Client: The target is a LytTR family DNA-binding domain-containing protein from Eubacteriales: MQTGFGSFFENDLCLPAHKFPINVNRTIILLDIRQIVYIETCCRSCIIHTVSRDYTENQLLGEYEKRLSSCGFYRIHKSYLINLNYISEMFPWANNSMAVKMQGFEKEILPVGREKIKQFKQIIGV

The starting antibody Fv, numbered sequentially along each chain, is: VH: EVQLQQSGAELVKPGASVKLSCTSSGFTSTKALIQWVKQRPEEGLEWIGRIDRVIGDIKYDPKFQGKATITVDTSSNTAYLQLNSLTSEDTALYYCTRMEYESGQQYEYWGQGTLVTVSA VL: DIQMTQSPASLSASVGETVTITCRASGNIEGFLSWFQQKQGKSPQLLVYSASNLADGVPSRFSGSGSGTQYSLKINSLQPEDFGTYYCQHNYDDPSTFGGGTKLEIK

Computed backbone of the complex, before any changes:
Amino acid sequence: MQTGFGSFFENDLCLPAHKFPINVNRTIILLDIRQIVYIETCCRSCIIHTVSRDYTENQLLGEYEKRLSSCGFYRIHKSYLINLNYISEMFPWANNSMAVKMQGFEKEILPVGREKIKQFKQIIGV
Amino acid sequence: EVQLQQSGAELVKPGASVKLSCTSSGFTSTKALIQWVKQRPEEGLEWIGRIDRVIGDIKYDPKFQGKATITVDTSSNTAYLQLNSLTSEDTALYYCTRMEYESGQQYEYWGQGTLVTVSA
Amino acid sequence: DIQMTQSPASLSASVGETVTITCRASGNIEGFLSWFQQKQGKSPQLLVYSASNLADGVPSRFSGSGSGTQYSLKINSLQPEDFGTYYCQHNYDDPSTFGGGTKLEIK
Repeated sequence: MQTGFGSFFENDLCLPAHKFPINVNRTIILLDIRQIVYIETCCRSCIIHTVSRDYTENQLLGEYEKRLSSCGFYRIHKSYLINLNYISEMFPWANNSMAVKMQGFEKEILPVGREKIKQFKQIIGV
Repeated sequence: EVQLQQSGAELVKPGASVKLSCTSSGFTSTKALIQWVKQRPEEGLEWIGRIDRVIGDIKYDPKFQGKATITVDTSSNTAYLQLNSLTSEDTALYYCTRMEYESGQQYEYWGQGTLVTVSA
Repeated sequence: DIQMTQSPASLSASVGETVTITCRASGNIEGFLSWFQQKQGKSPQLLVYSASNLADGVPSRFSGSGSGTQYSLKINSLQPEDFGTYYCQHNYDDPSTFGGGTKLEIK
């Protein structure tokens, strides 16, 4: 799926072999970046939502943002870092706001922070 | 199908408080915007306030600050409207609404309304 | 706060006629406007959202239009089931105020 800016799909340049290591219960799991849909904060941990299953790592969302921002990921909200390749829908929400749904997770509505909306629209090309 | 079931009618005396409920079922999104709306007899619709669980806040019309309190119990998918210091001006039908978005379509569901009658 | 001025307050029309109801906002609401129909003794139902998008299941004889501060609901070829009261509401900002309503009655 292409979303308009080819640089969002250049994952080969950001990490070797598209691998993203995470530490789950002292086991290093090498995730494929292309399979990560979005990451959300949950208490002191983050839930990494992939096309196949969820992973939980005791880590700050900001650390994922640092590691993945050049890999087609964008922080839309204090609680959500999304893979731009998996946006299913973008739509207006109440109070002059915006929200998205992610492919495979259409039961969840993710808010776009108001301060993020302008840049987010520019990135998507809308 | 999404349904909103509201609590039964209330007959109360001036100065009392009442707590109305609105229970959601069949919803397609786990988080939603819920509004409360007042309609006095033979009159129009008046926005009271909202709890927006997508953006994470609660807001009221200034006219209802101190009069109304909106809360939610997520374990039972029930929103509440508490009305304090009731007067005859509070006699009205009170609706809850739920906004959802699915497959390019916005939906808005309304409960059946709860009649509150304030009588001396 | 943004106030919605809805006109006319009441309207009489015959089956088969075309009517237009308007709402004017006191400030720019950028298309964040919905239209509702309320039949007597029933809860309101969404007809149009985002100024011009027809809600699911609403007949195509209903249409919404407008931008900025000026919005309209048009009902082509009125049917017996279309009589009732119509409201607009913005959700651009808080409070999300309603228009005063338009009672549409059979002539």

Consultant: All structures and binding effects here are inferred by computation, not observed.

Client: Heavy-chain Glu100 has no steady target contact, while its CDR-H3 neighbor Tyr101 packs against target Phe91 and hydrogen-bonds through backbone to Lys101. Is heavy-chain E100T with Y101H worth pursuing?

Consultant: Yes, it is predicted to bind far better and becomes the running best. His101 keeps both contacts and hydrogen-bonds to target Glu89, while Thr100 grazes Trp93 and Ile109. Removing a charge near those hydrophobic residues may help, but neither mutation can be credited alone.

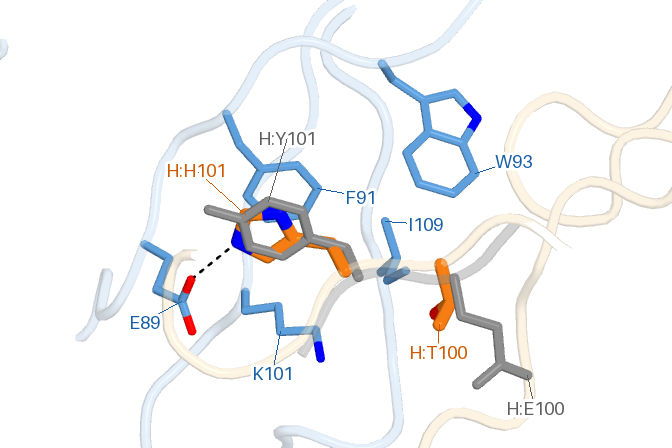
Heavy-chain E100T and Y101H near target Glu89, Phe91 and Trp93, with old side chains gray, new ones orange and target residues blue. Throughout, dashed lines are the polar contacts of just the one model drawn; the discussion ignores those that don't recur across predictions.

Client: Light-chain Tyr92, in CDR-L3, packs against target Asn96 and shares a backbone hydrogen bond with it. What happens with Y92M?

Consultant: Predicted binding stays put, so Tyr92 remains. Methionine keeps the packing without the hydrogen bond, suggesting that neither that bond nor the ring is essential.

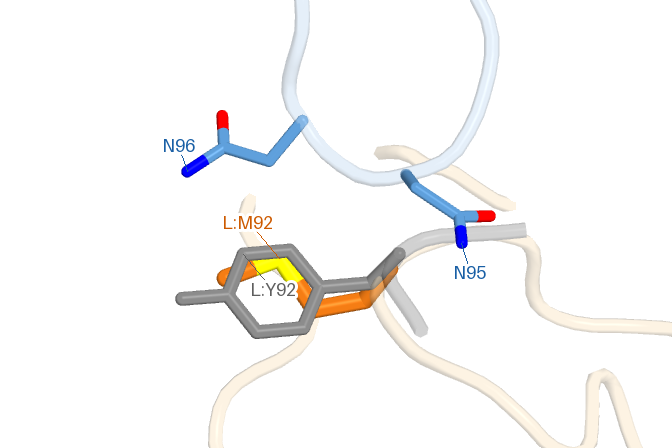
Light-chain Y92M beside target Asn95 and Asn96.

Client: Light-chain Asn91 lies against target Ala94 and bonds backbone to backbone with Asn95. Does N91Y improve affinity?

Consultant: No, computed affinity is steady, and Asn91 stays. Tyrosine makes the same contacts, probably because a backbone bond depends little on the side chain.

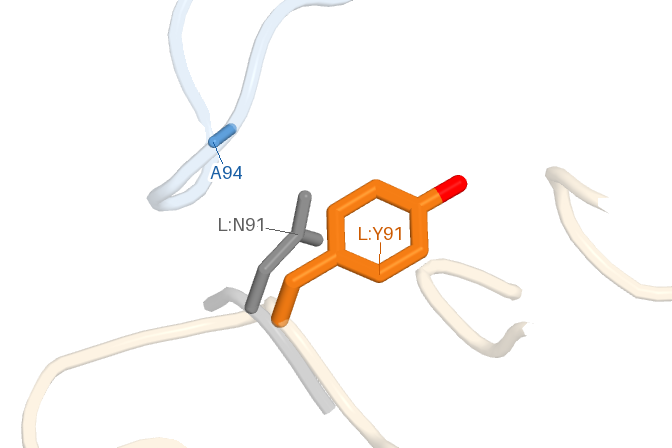
Light-chain N91Y beside target Ala94.

Client: Heavy-chain Asp52, in CDR-H2, hydrogen-bonds to target Trp93, and light-chain Glu30, in CDR-L1, brushes Asn96. True or false: heavy-chain D52T with light-chain E30D would outperform the running best.

Consultant: False, it is predicted to underperform badly, and both are dropped. No reliable bound structure emerges. I suspect the loss of aspartate as Trp93's partner, though E30D could contribute.

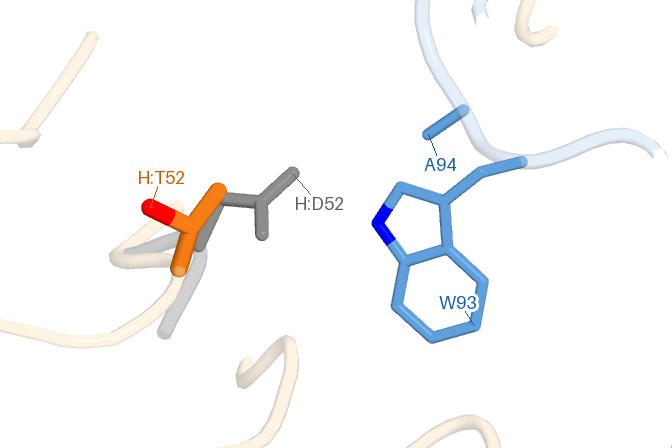
Heavy-chain D52T, overlaid on the running best's pose, near target Trp93 and Ala94.

Client: Heavy-chain Lys31, in CDR-H1, rests on target Ile109, and heavy-chain Ile55, in CDR-H2, on Trp93. Is K31R with I55V a poorer binder than the running best?

Consultant: Yes, poorer in the prediction, so neither is kept. Arg31 trades its packing for a hydrogen bond to target Tyr80, and the shorter Val55 only skims Trp93 and Ser97. Lost hydrophobic contact at either position could explain it.

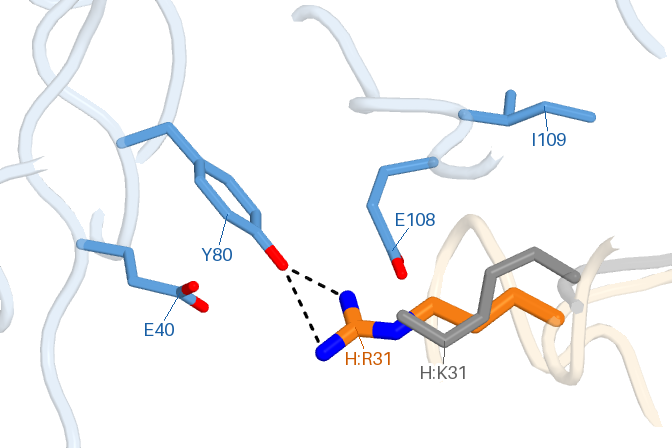
Heavy-chain K31R among target Glu40, Tyr80, Glu108 and Ile109.

Client: Heavy-chain Leu33, in CDR-H1, makes only glancing contact with target Trp93 and Ala94. Is L33T worth pursuing?

Consultant: No, it is expected to bind far worse, so leucine stays. The mutant has no dependable docked position. Such light contacts don't explain that, but leucine may support the surrounding loops.

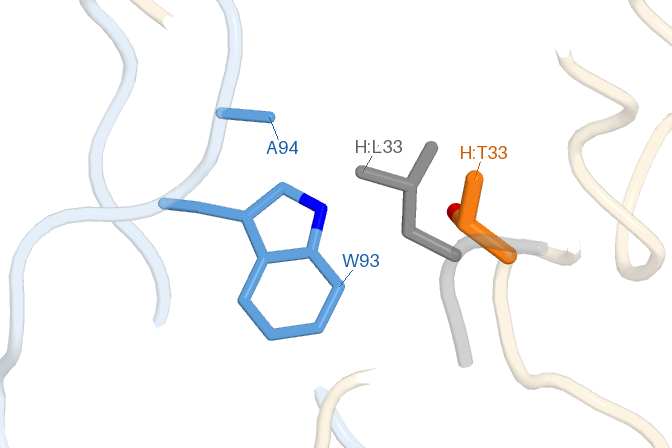
Heavy-chain L33T, overlaid on the running best's pose, near target Trp93 and Ala94.

Client: Suppose I introduce heavy-chain L33F at that same spot, plus H101Y, replacing the histidine that contacts target Glu89, Phe91 and Lys101. What happens?

Consultant: Predicted binding decreases sharply, and both are discarded. Phe33 packs against target Trp93 and Ala94, and Tyr101 keeps all of histidine's contacts, though heavy-chain Ser103 loses its bond to Glu89. Position 33 may need leucine's particular shape, but the return to tyrosine could also be responsible.

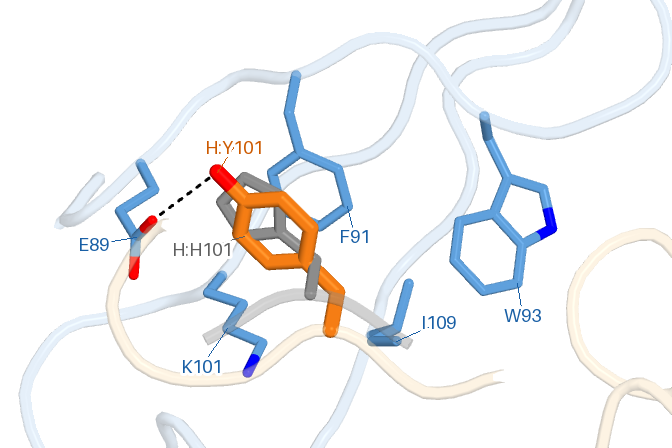
Heavy-chain H101Y near target Glu89, Phe91 and Lys101.

Client: Heavy-chain Ala32 just reaches target Trp93, while heavy-chain Val54 nestles against Trp93, Ile109 and Pro111. Does A32R with V54D improve affinity?

Consultant: No, computed affinity drops steeply, so neither carries forward. No convincing complex is found. Aspartate would probably be costly to bury in that hydrophobic patch, and arginine may not fit alanine's space.

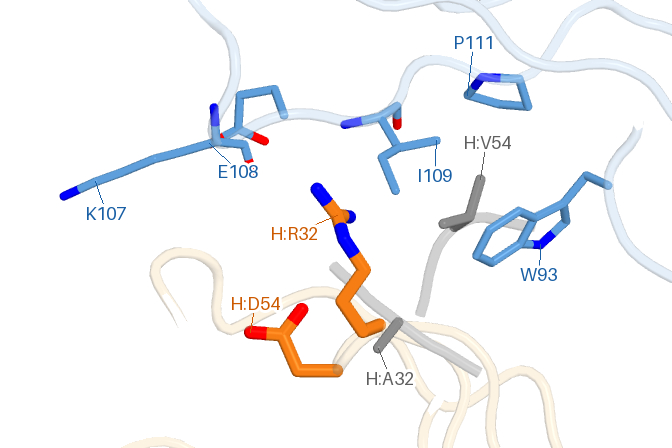
Heavy-chain A32R and V54D, overlaid on the running best's pose, near target Trp93, Ile109 and Pro111.

Client: Back to heavy-chain Lys31, which leans on target Ile109. True or false: K31Q alone would outperform the running best.

Consultant: False, it is predicted to fall far short, and lysine stays. The binding pose becomes uncertain. Lysine may suit the spot by combining a slender, greasy stem with a positive charge near target Glu108; glutamine lacks the charge, and arginine pointed elsewhere.

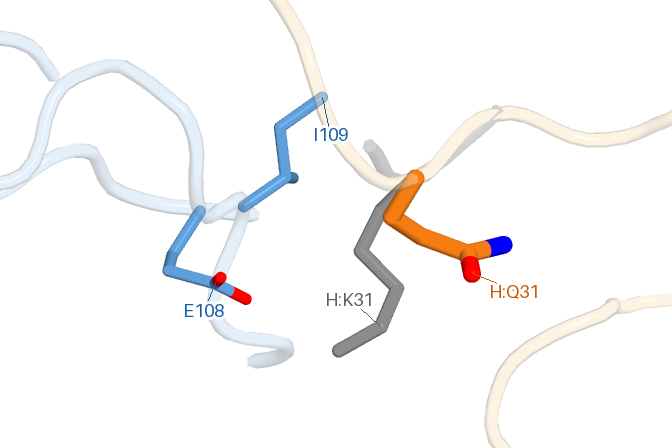
Heavy-chain K31Q, overlaid on the running best's pose, beside target Glu108 and Ile109.

Client: Heavy-chain Ser103, in CDR-H3, makes a backbone hydrogen bond to target Glu89. Is S103Y a poorer binder?

Consultant: No, it is modelled as equivalent, and serine stays. Tyrosine retains the bond and adds packing against target Glu106, a charged partner that presumably offers a ring little reward.

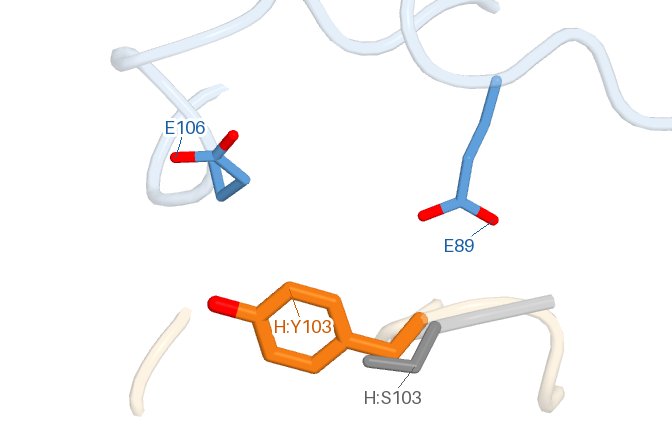
Heavy-chain S103Y near target Glu89 and Glu106.

Client: Heavy-chain Ile55 packs against target Trp93. Is I55F worth pursuing?

Consultant: Yes, it is predicted to bind far better and becomes the running best. Phenylalanine keeps Trp93 and also reaches target Ser97, Pro111 and Val112. The broad ring likely covers a mostly hydrophobic surface that isoleucine left exposed.

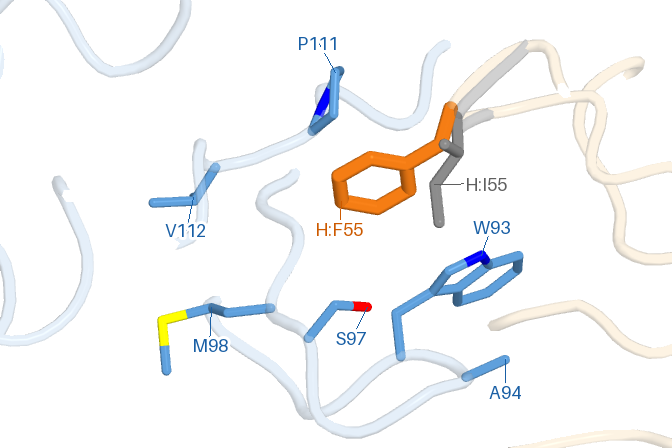
Heavy-chain I55F among target Trp93, Ser97, Pro111 and Val112.

Client: Light-chain Asp93, in CDR-L3, hardly meets target Asn95. What does D93S do to binding?

Consultant: Predicted binding is unchanged, so aspartate remains. Serine's contact is equally faint, suggesting that this charge matters little.

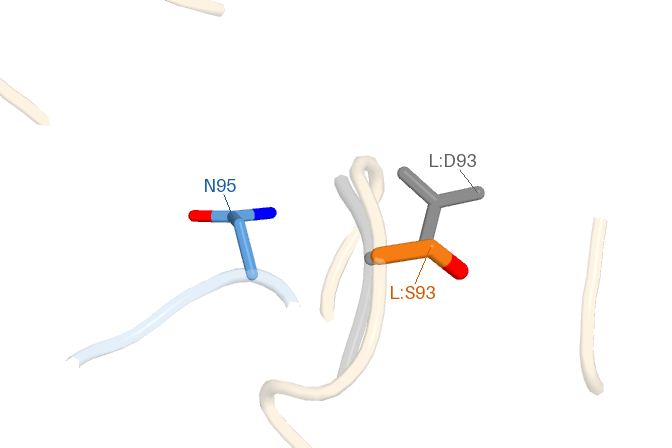
Light-chain D93S beside target Asn95.

Client: Light-chain Ser96, also in CDR-L3, has no consistent contact with the target. Does S96F improve affinity?

Consultant: Yes, computed affinity improves, making this the running best. Phenylalanine packs against target Ala94 and Asn95, probably filling a gap that serine was too small to span.

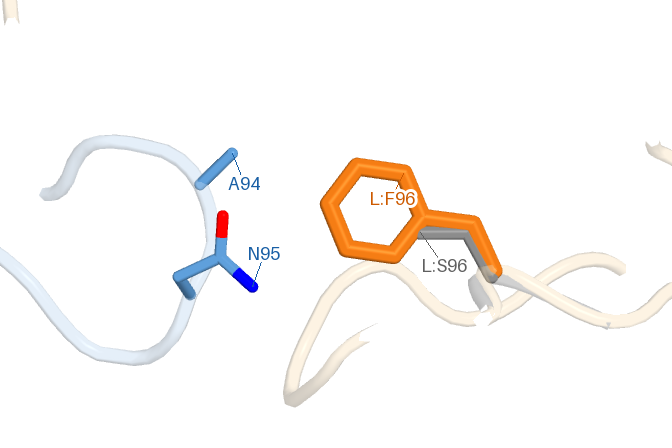
Light-chain S96F beside target Ala94 and Asn95.

Client: Heavy-chain Ala32 grazes target Trp93, and heavy-chain Asp52 hydrogen-bonds to it. True or false: A32N with D52N would outperform the running best.

Consultant: False, it is expected to do far worse, and neither is adopted. Both contacts persist, so they don't explain the drop. Position 52 may need its charge, or position 32 a small side chain, but neither position is mutated alone.

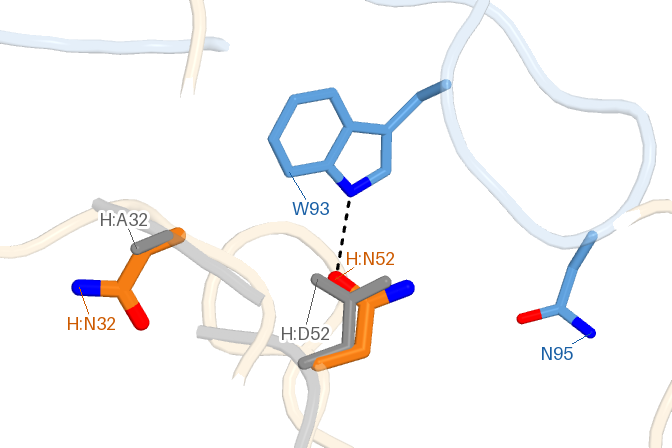
Heavy-chain A32N and D52N near target Trp93 and Asn95.

Client: Heavy-chain Phe55 covers target Trp93, Ser97, Pro111 and Val112. Is F55S a poorer binder than the running best?

Consultant: Yes, predicted binding is poorer, so phenylalanine stays. Serine makes no lasting contact, and CDR-H1 swaps packing against target Lys107 for hydrogen bonds to its backbone. Together with the valine and isoleucine results, this suggests that position 55 rewards hydrophobic bulk.

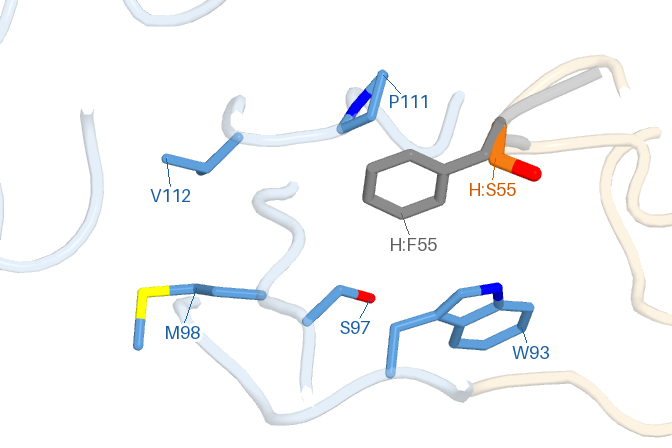
Heavy-chain F55S near target Trp93, Ser97, Pro111 and Val112.

Client: Heavy-chain Ser29 packs against target Lys107 and hydrogen-bonds to its backbone, while light-chain Asp94 hydrogen-bonds to Asn95. Is heavy-chain S29Q with light-chain D94G worth pursuing?

Consultant: No, it is predicted to bind worse, and both are left out. Gln29 packs against target Lys107 and Ile109, but both hydrogen bonds vanish, and heavy-chain Thr28 and Lys31 lose their packing. Either the longer glutamine disturbing CDR-H1 or glycine releasing Asn95 could be the cause.

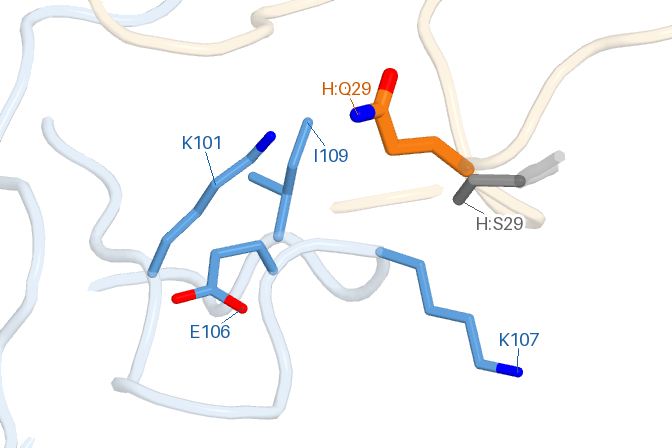
Heavy-chain S29Q near target Glu106, Lys107 and Ile109.

Client: Which design is best overall?

Consultant: The one carrying heavy-chain I55F, E100T and Y101H with light-chain S96F. It has a confidently modelled interface and is predicted to bind far better than the start: VH: EVQLQQSGAELVKPGASVKLSCTSSGFTSTKALIQWVKQRPEEGLEWIGRIDRVFGDIKYDPKFQGKATITVDTSSNTAYLQLNSLTSEDTALYYCTRMTHESGQQYEYWGQGTLVTVSA VL: DIQMTQSPASLSASVGETVTITCRASGNIEGFLSWFQQKQGKSPQLLVYSASNLADGVPSRFSGSGSGTQYSLKINSLQPEDFGTYYCQHNYDDPFTFGGGTKLEIK

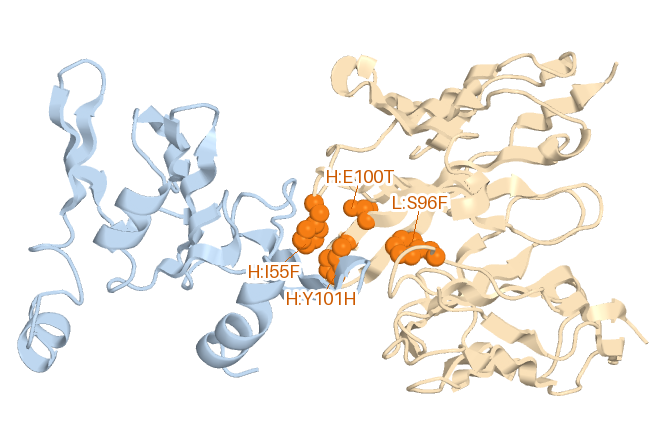
The final complex, with the target pale blue, the binder pale orange and side chains that differ from the start as orange spheres.

Client: What does this target want from a binder?

Consultant: The predictions favor hydrophobic cover around target Trp93, Ile109, Pro111 and Val112, supplied by heavy-chain Val54, Met99 and especially an aromatic ring at 55, with Asp52 hydrogen-bonding to Trp93. They favor another ring at light-chain 96, against target Ala94 and Asn95, while heavy-chain Arg50 and light-chain Asp94 hydrogen-bond to Asn95. Heavy-chain Thr100 and His101 are favored as a pair, with the histidine facing target Glu89, Phe91 and Lys101. Along target Lys107 to Ile109, the preferred arrangement is a small polar Ser29 and a long, positive Lys31 on the heavy chain.

Light-chain 91 to 93 and heavy-chain 103 each tolerate a substitution without predicted gain. The predictions argue against shrinking heavy-chain 55 or replacing Lys31 or Leu33. Less certainly, because those mutations come in pairs, they also argue against enlarging heavy-chain Ala32, neutralizing Asp52 or putting a charge at 54.